# Changing a nanobody against a surface-adhesin protein E-like domain

The target is a surface-adhesin protein E-like domain-containing protein from a Burkholderiaceae bacterium.

Target sequence: MRYLNLIFLVFISSNVLSASWIEVGDAIYVDVNSIKKDKGLVFYSSLENMTTMGLNSVVVTHEANCAKRQVKELNILYYGQPMGQGELVEKKTLNNIKSIEPNTKKYYAMKFACQKAK

Starting nanobody, numbered sequentially along the chain: DVQLVESGGGVVQPGGSLRLSCVASGYTISGLAMGWYRQAPGKEREKVAHIVDSRFPAYADSAKGRFTISRDESKNTVYLQMNSLRPEDTAAYYCRASIENTPDYYWGQGTLVTVSS

Computed backbone of the complex, before any changes:
Amino acid sequence: MRYLNLIFLVFISSNVLSASWIEVGDAIYVDVNSIKKDKGLVFYSSLENMTTMGLNSVVVTHEANCAKRQVKELNILYYGQPMGQGELVEKKTLNNIKSIEPNTKKYYAMKFACQKAK
Amino acid sequence: DVQLVESGGGVVQPGGSLRLSCVASGYTISGLAMGWYRQAPGKEREKVAHIVDSRFPAYADSAKGRFTISRDESKNTVYLQMNSLRPEDTAAYYCRASIENTPDYYWGQGTLVTVSS
Repeated sequence: MRYLNLIFLVFISSNVLSASWIEVGDAIYVDVNSIKKDKGLVFYSSLENMTTMGLNSVVVTHEANCAKRQVKELNILYYGQPMGQGELVEKKTLNNIKSIEPNTKKYYAMKFACQKAK
Repeated sequence: DVQLVESGGGVVQPGGSLRLSCVASGYTISGLAMGWYRQAPGKEREKVAHIVDSRFPAYADSAKGRFTISRDESKNTVYLQMNSLRPEDTAAYYCRASIENTPDYYWGQGTLVTVSS
């Protein structure tokens, strides 16, 4: 039985509300509609466009501890076209916590999400 | 098509202040993410400040506490108030806009800021 596939489709459908990709730094975007706060953590999706290796955009979902400037990357989704469009080429599930360095693309994305969340 | 025109650059002494303006046309700024970038001679262009909503400005570390980005939707204008200027702030300053859900960028022509005694 494929409970994981069924749960995965349900979660994708629940998260396939219209994205609102807003540039928050040089060539890094956050989906404003993905920002939510839960148990003191902030969740958000970021996007970067790319042309390297036949991939044209990557979406990363995050769980942020805003007070510690730490982010857990949950999923990385690679798309065939810019702005998260086209075919989903590859998905990776992660669980790595990273401290966010100032003045990086990840810093701008986390800061925007933390400031927007209430 | 978004068009951006910067103004307010000039020559000031260290510790001085300048206010840059970026007037947008062809689109209302309520639908834009806007920011200020600078490029010093021989250096790569870097983000200085960004604003999506009047409540959510963001700053590079080099600008925090000295620079303030703001917007006035009634004038379709974004501002950069620069205080306590230092020689290392000498650069061409550019306004940039992007439209939600698109990969395209719109740049102004730039305005020169020189900080020297």

All structures and binding outcomes here are computed, and none comes from a measurement.

## Variant 1

Q: The binder's N101, in the CDR3 loop, hydrogen-bonds to the backbone of target A19 and W21 and pairs main chain to main chain with W21. What does N to L at position 101 do?

A: The calculation strongly disfavors it, and no reliable binding arrangement emerges. Leucine is similar in size but lacks asparagine's amide, which probably helps secure the loop against the target's backbone.

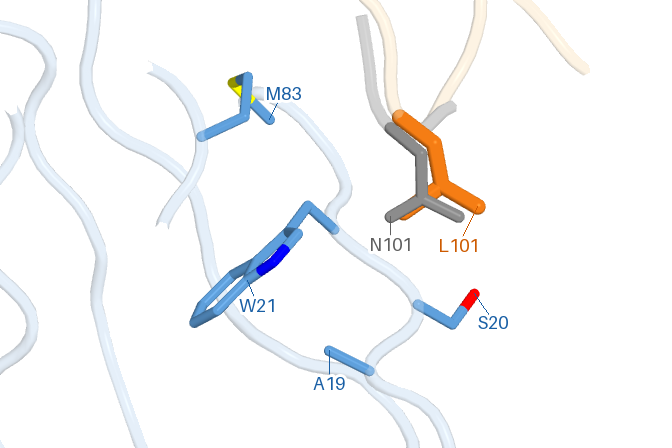
N to L at position 101 beside target A19, S20, W21 and M83, with the old side chain gray, the new one orange and target residues blue. Here and below, any dashes link polar atoms that lie close in one sampled model; only those that persist from model to model count as bonds in the text.

## Variant 2

Q: Binder A33, in CDR1, grazes target I22 and E23, while Y59, in CDR2, has no steady contact. How do A to G at position 33 and Y to V at position 59 fare together?

A: They score far below the starting design, with an uncertain placement on the target. Glycine may loosen CDR1, or removing the tyrosine may disturb the nanobody itself. The two effects cannot be separated.

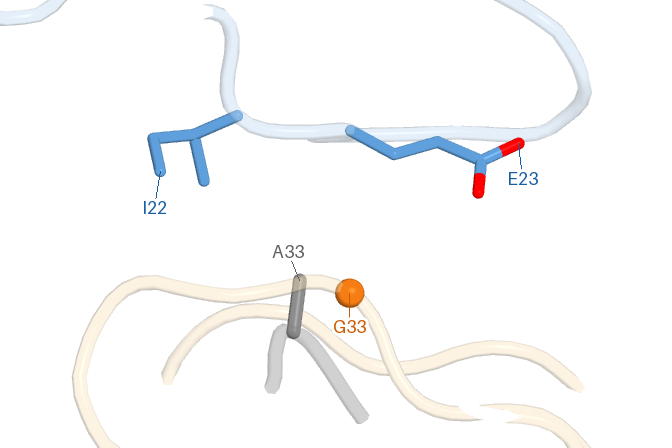
A to G at position 33, with target I22 and E23.

## Variant 3

Q: Binder Y105, in CDR3, rests against target E23 and hydrogen-bonds to E23 and Y29. What follows from Y to D at position 105?

A: The variant is predicted to bind much more weakly and cannot be placed with confidence. Aspartate removes a large contact surface and puts negative charge near the target's acidic E23, so repulsion is a likely contributor.

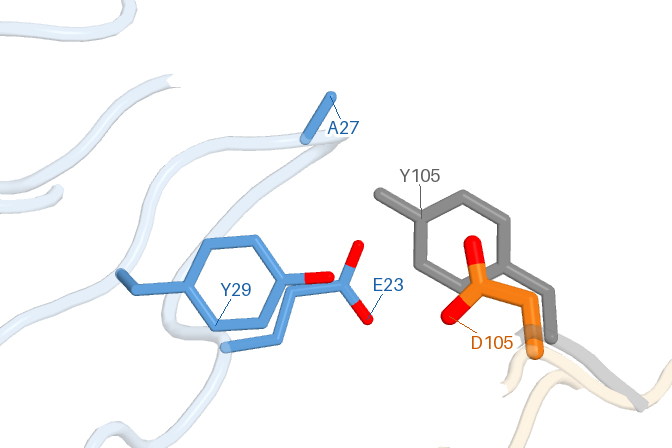
Y to D at position 105, with target E23, A27 and Y29.

## Variant 4

Q: In the binder's CDR3, S98 hydrogen-bonds to target E23, and N101 to the backbone of target A19 and W21. What about S to F at position 98 with N to S at position 101?

A: This pair comes out far behind in the prediction, without a dependable bound structure. Phenylalanine could crowd E23, and serine may be too short to replace asparagine. Either might be enough.

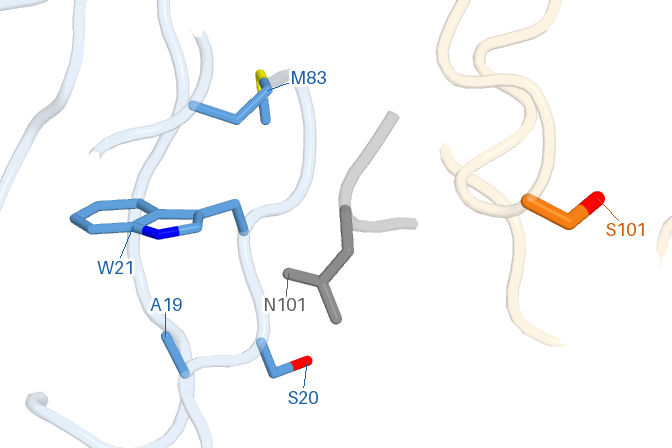
N to S at position 101, with target A19, S20, W21 and M83.

## Variant 5

Q: Binder A33 lightly touches target I22 and E23, and N101 holds the backbone of target A19 and W21. What happens with A to F at position 33 and N to G at position 101?

A: The calculation disfavors the combination heavily and finds no convincing fit. Glycine drops the amide and makes the loop more flexible, a plausible cause. Whether the bulky phenylalanine also does harm is unclear.

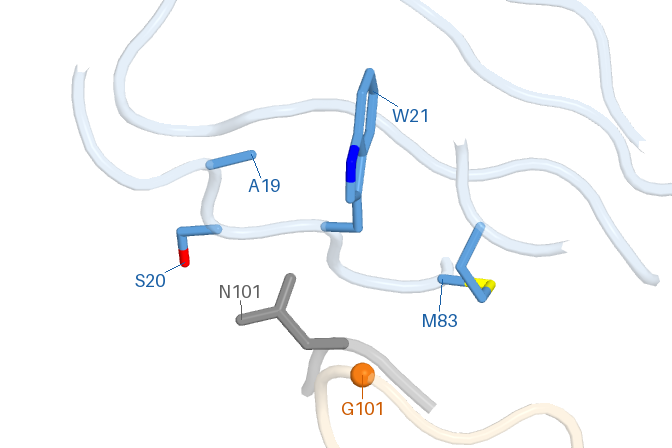
N to G at position 101, with target A19, S20, W21 and M83.

## Variant 6

Q: The binder's F56, in CDR2, lies against Q115 and K116 on a target helix. How does F to S at position 56 compare?

A: It scores well below the starting design, and its position on the target is unresolved. A broad ring can cover the carbon-rich stems of glutamine and lysine, which a small, polar serine probably cannot.

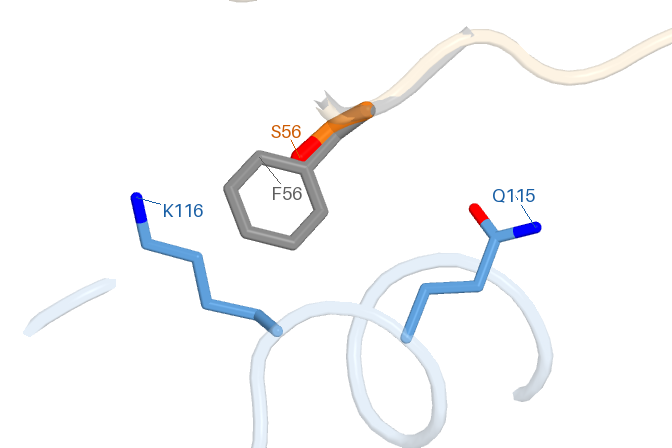
F to S at position 56, with target Q115 and K116.

## Variant 7

Q: Binder R55, also in CDR2, sits near target K116, and both are positively charged. What is the effect of R to E at position 55?

A: The variant is predicted to bind more tightly and becomes the working design. E55 only brushes target Q115, while binder F56 gains contact with target K111. With no salt bridge from E55 in this model, the likeliest reason is relief of repulsion near the helix's lysines.

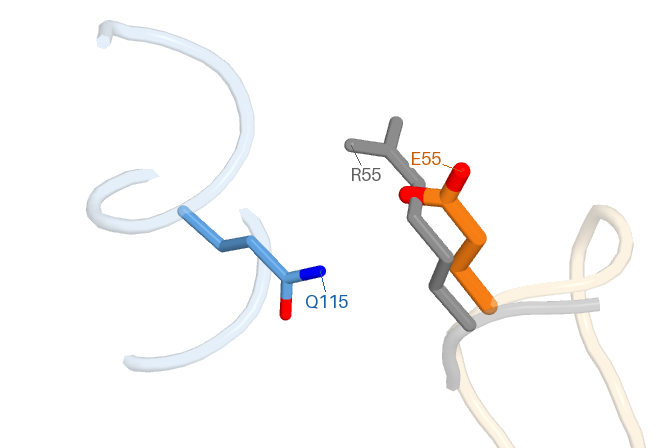
R to E at position 55, with target Q115.

## Variant 8

Q: Binder E100, in CDR3, hydrogen-bonds to target S20 and leans on I22. What comes of E to D at position 100?

A: It falls far behind the working design in the prediction and yields no trustworthy complex. The charge is unchanged, so the shorter side chain may fit this spot poorly or alter the loop's shape.

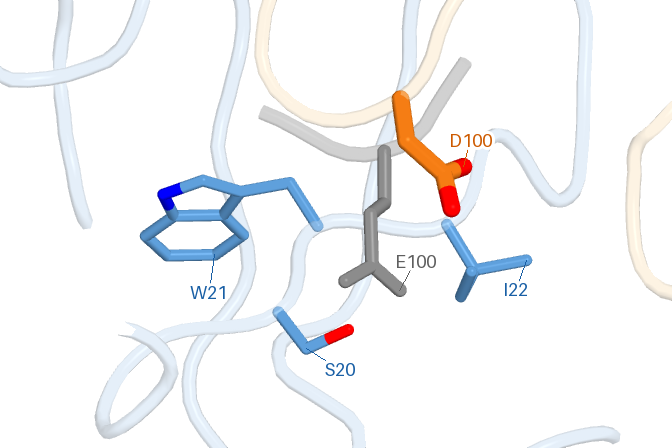
E to D at position 100, with target S20, W21 and I22.

## Variant 9

Q: The binder's T102, in CDR3, makes only glancing contact with target Y29 and M83. Does T to S at position 102 matter?

A: The calculation favors it, and serine is carried forward. S102 has the same faint contacts, but binder N101 now nestles against target W21. Losing threonine's branch may let the loop settle, though the contacts offer little explanation.

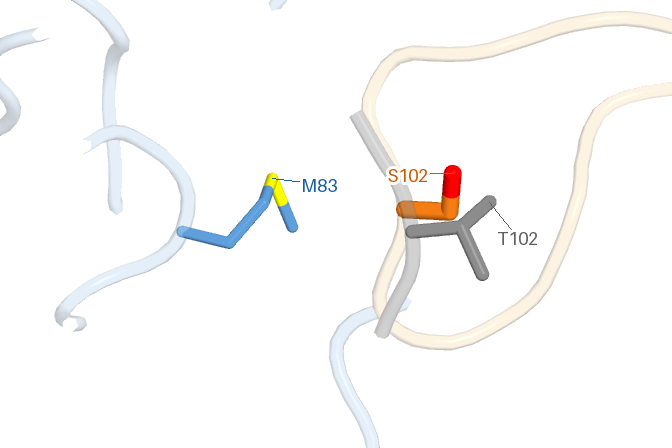
T to S at position 102, with target M83.

## Variant 10

Q: Binder N101 touches target S20 and W21 and bonds to the backbone of A19 and W21, while S102 skims target Y29 and M83. What about N to G at position 101 with S to T at position 102?

A: Predicted binding is much weaker, with no clear bound arrangement. Restoring threonine undoes a favored change, but earlier designs docked with it in place. Suspicion therefore falls mainly on losing the asparagine.

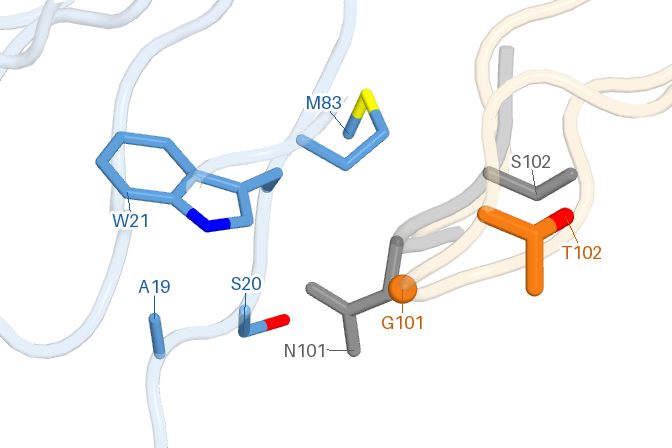
N to G at position 101 and S to T at position 102, with target A19, S20, W21 and M83.

## Variant 11

Q: In the working design, binder A33 sits against target E23. How does A to T at position 33 fare?

A: It scores above the working design and replaces it. T33 keeps that contact and adds a hydrogen bond to E23's backbone. Binder H50 bonds to the backbone of target V24 while leaving G25, and binder E100 gains contact with target S20. A compact side chain with a hydroxyl seems to suit this strand's accessible backbone.

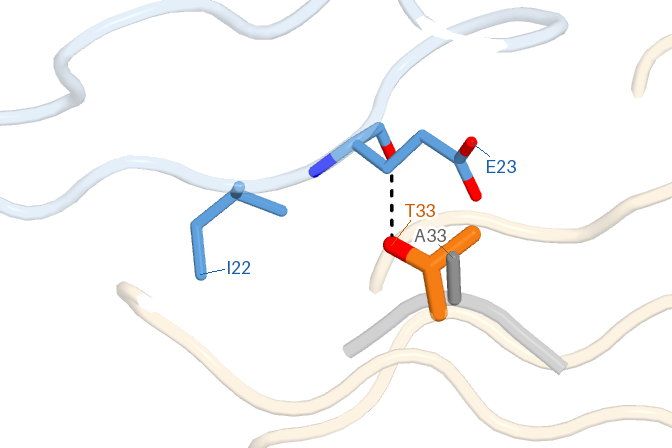
A to T at position 33, with target I22 and E23.

## Variant 12

Q: Binder E100 now lies against target S20 and I22 and hydrogen-bonds to S20. What does E to A at position 100 do?

A: The change is strongly disfavored by the calculation. A100 merely grazes target W21, and binder N101 loses its bond to target A19, although binder H50 regains contact with target G25. Alanine probably offers too little to hold the loop against I22.

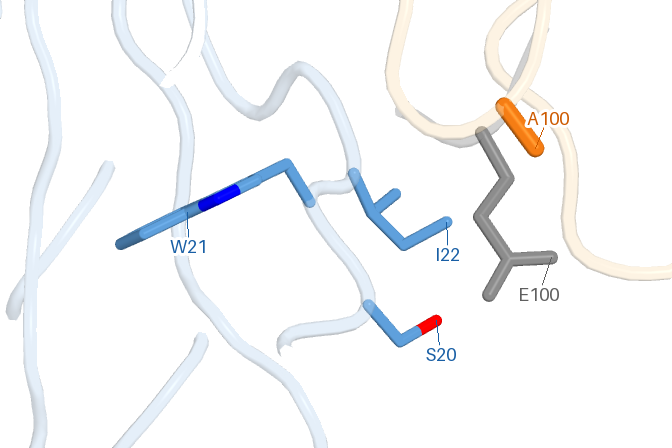
E to A at position 100, with target S20, W21 and I22.

## Variant 13

Q: Binder N101 still bonds to the backbone of target A19 and W21. What happens with N to G at position 101 alone?

A: The variant lands far behind in the prediction, and its docking is unreliable. Glycine here is thus enough to cause a drop like those of variants 5 and 10. It can still form main-chain bonds, so the asparagine side chain likely supplies bonding or loop shape that the interface needs.

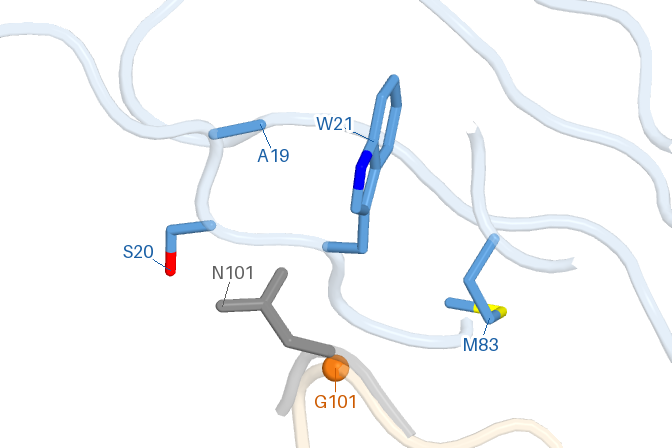
N to G at position 101, with target A19, S20, W21 and M83.

## Variant 14

Q: With T33 now present, binder E100 contacts target S20 and I22, hydrogen-bonding to S20. How does E to D at position 100 do in this setting?

A: It again scores far below the working design. D100 touches target I22 but no longer reaches S20, and binder N101 loses its bond to target A19. Touching I22 is evidently not sufficient, and aspartate may shift the neighboring loop.

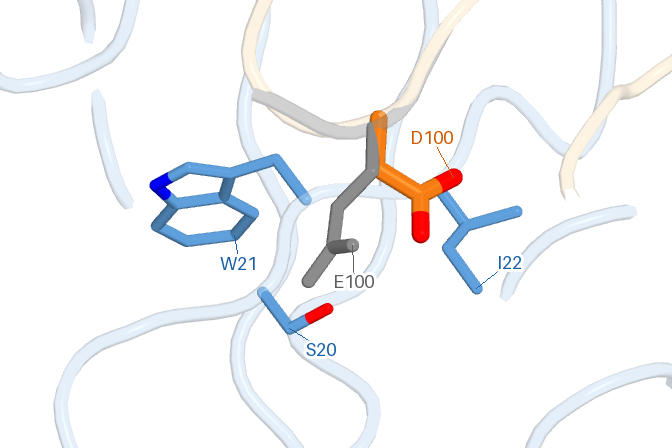
E to D at position 100, with target S20, W21 and I22.

## Variant 15

Q: Binder E100 meets target S20 and I22, with a hydrogen bond to S20, and Y105 lies on and hydrogen-bonds to target E23. What follows from E to P at position 100 with Y to L at position 105?

A: The pair comes out ahead in the prediction, and both changes join the working design. P100 sits against target I22, L105 just brushes target E23, and the binder's framework Y37 gains contact with target D26. The old side chains' hydrogen bonds are therefore dispensable in this combination. Proline may stiffen the loop as alanine and aspartate cannot, and leucine brings no negative charge to E23. Neither change can be credited alone.

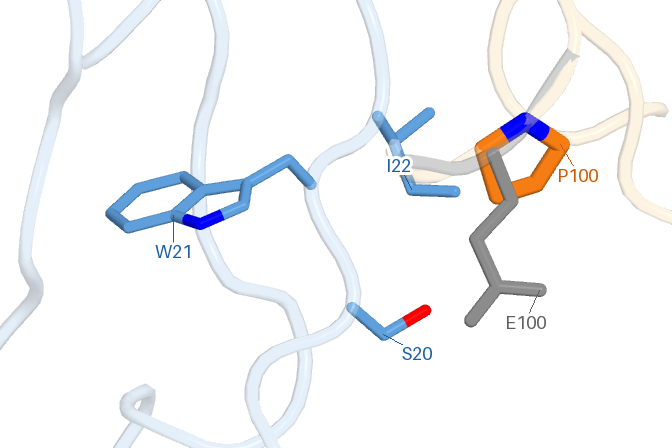
E to P at position 100, with target S20, W21 and I22.

## Variant 16

Q: Binder S102 has only slight contact with target Y29 and M83. What about S to R at position 102?

A: It scores about level with the working design, so serine stays. R102 makes the same light contacts. Elsewhere, binder D53 meets target I22 and binder R96 forms a salt bridge with target D26, without a net predicted gain. The arginine may point toward solvent, where its bulk matters little.

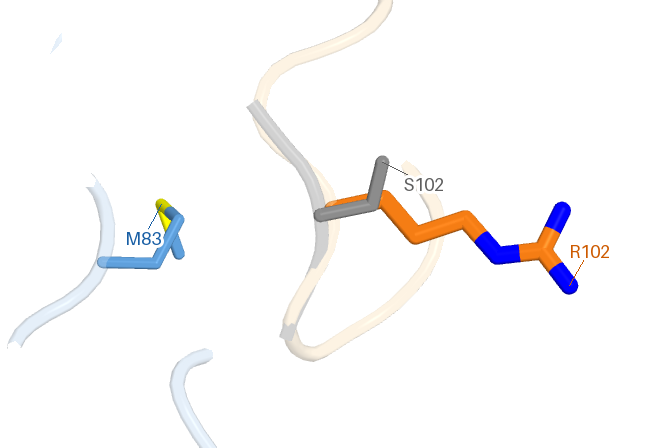
S to R at position 102, with target M83.

## The resulting design

Variant 15 is the best overall, with a confidently modelled interface and much tighter predicted binding than the start. It carries T33, E55, P100, S102 and L105.

Final sequence: DVQLVESGGGVVQPGGSLRLSCVASGYTISGLTMGWYRQAPGKEREKVAHIVDSEFPAYADSAKGRFTISRDESKNTVYLQMNSLRPEDTAAYYCRASIPNSPDLYWGQGTLVTVSS

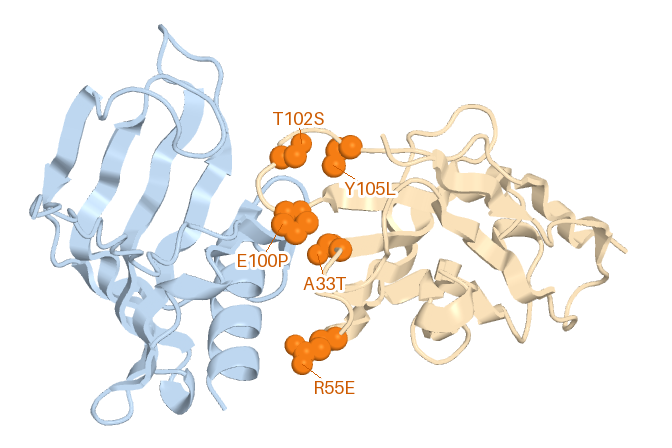
The final complex, with the target pale blue, the binder pale orange and side chains that differ from the start as orange spheres.

## What this target wants from a binder

Along the target's S20 to E23 stretch, the predictions favor backbone hydrogen bonding from a well-shaped loop. Keep binder N101, which pairs with target W21, since every variant replacing it falls far behind. Threonine at binder position 33 bonds to the backbone of target E23. Proline at 100, tested only with leucine at 105, covers target I22. At 102, serine is preferred to threonine, and arginine is tolerated.

At the target's helix, the predictions favor a large nonpolar side chain beside negative charge. In the final model, binder F56 lies against target F112 and Q115, while binder D53 and E55 form salt bridges with target K116.

The target's acidic residues meet basic partners: binder R96 pairs with E23, and binder K47 with D26, which also hydrogen-bonds to binder Y37. Binder V52 covers target V24 and F112, and binder P103 touches target M83. These binder positions, like D53, are never varied, so their importance is inferred from the structure.

The predictions argue against positive charge at binder position 55, serine at 56, alanine or aspartate at 100, and aspartate at 105 beside the target's E23.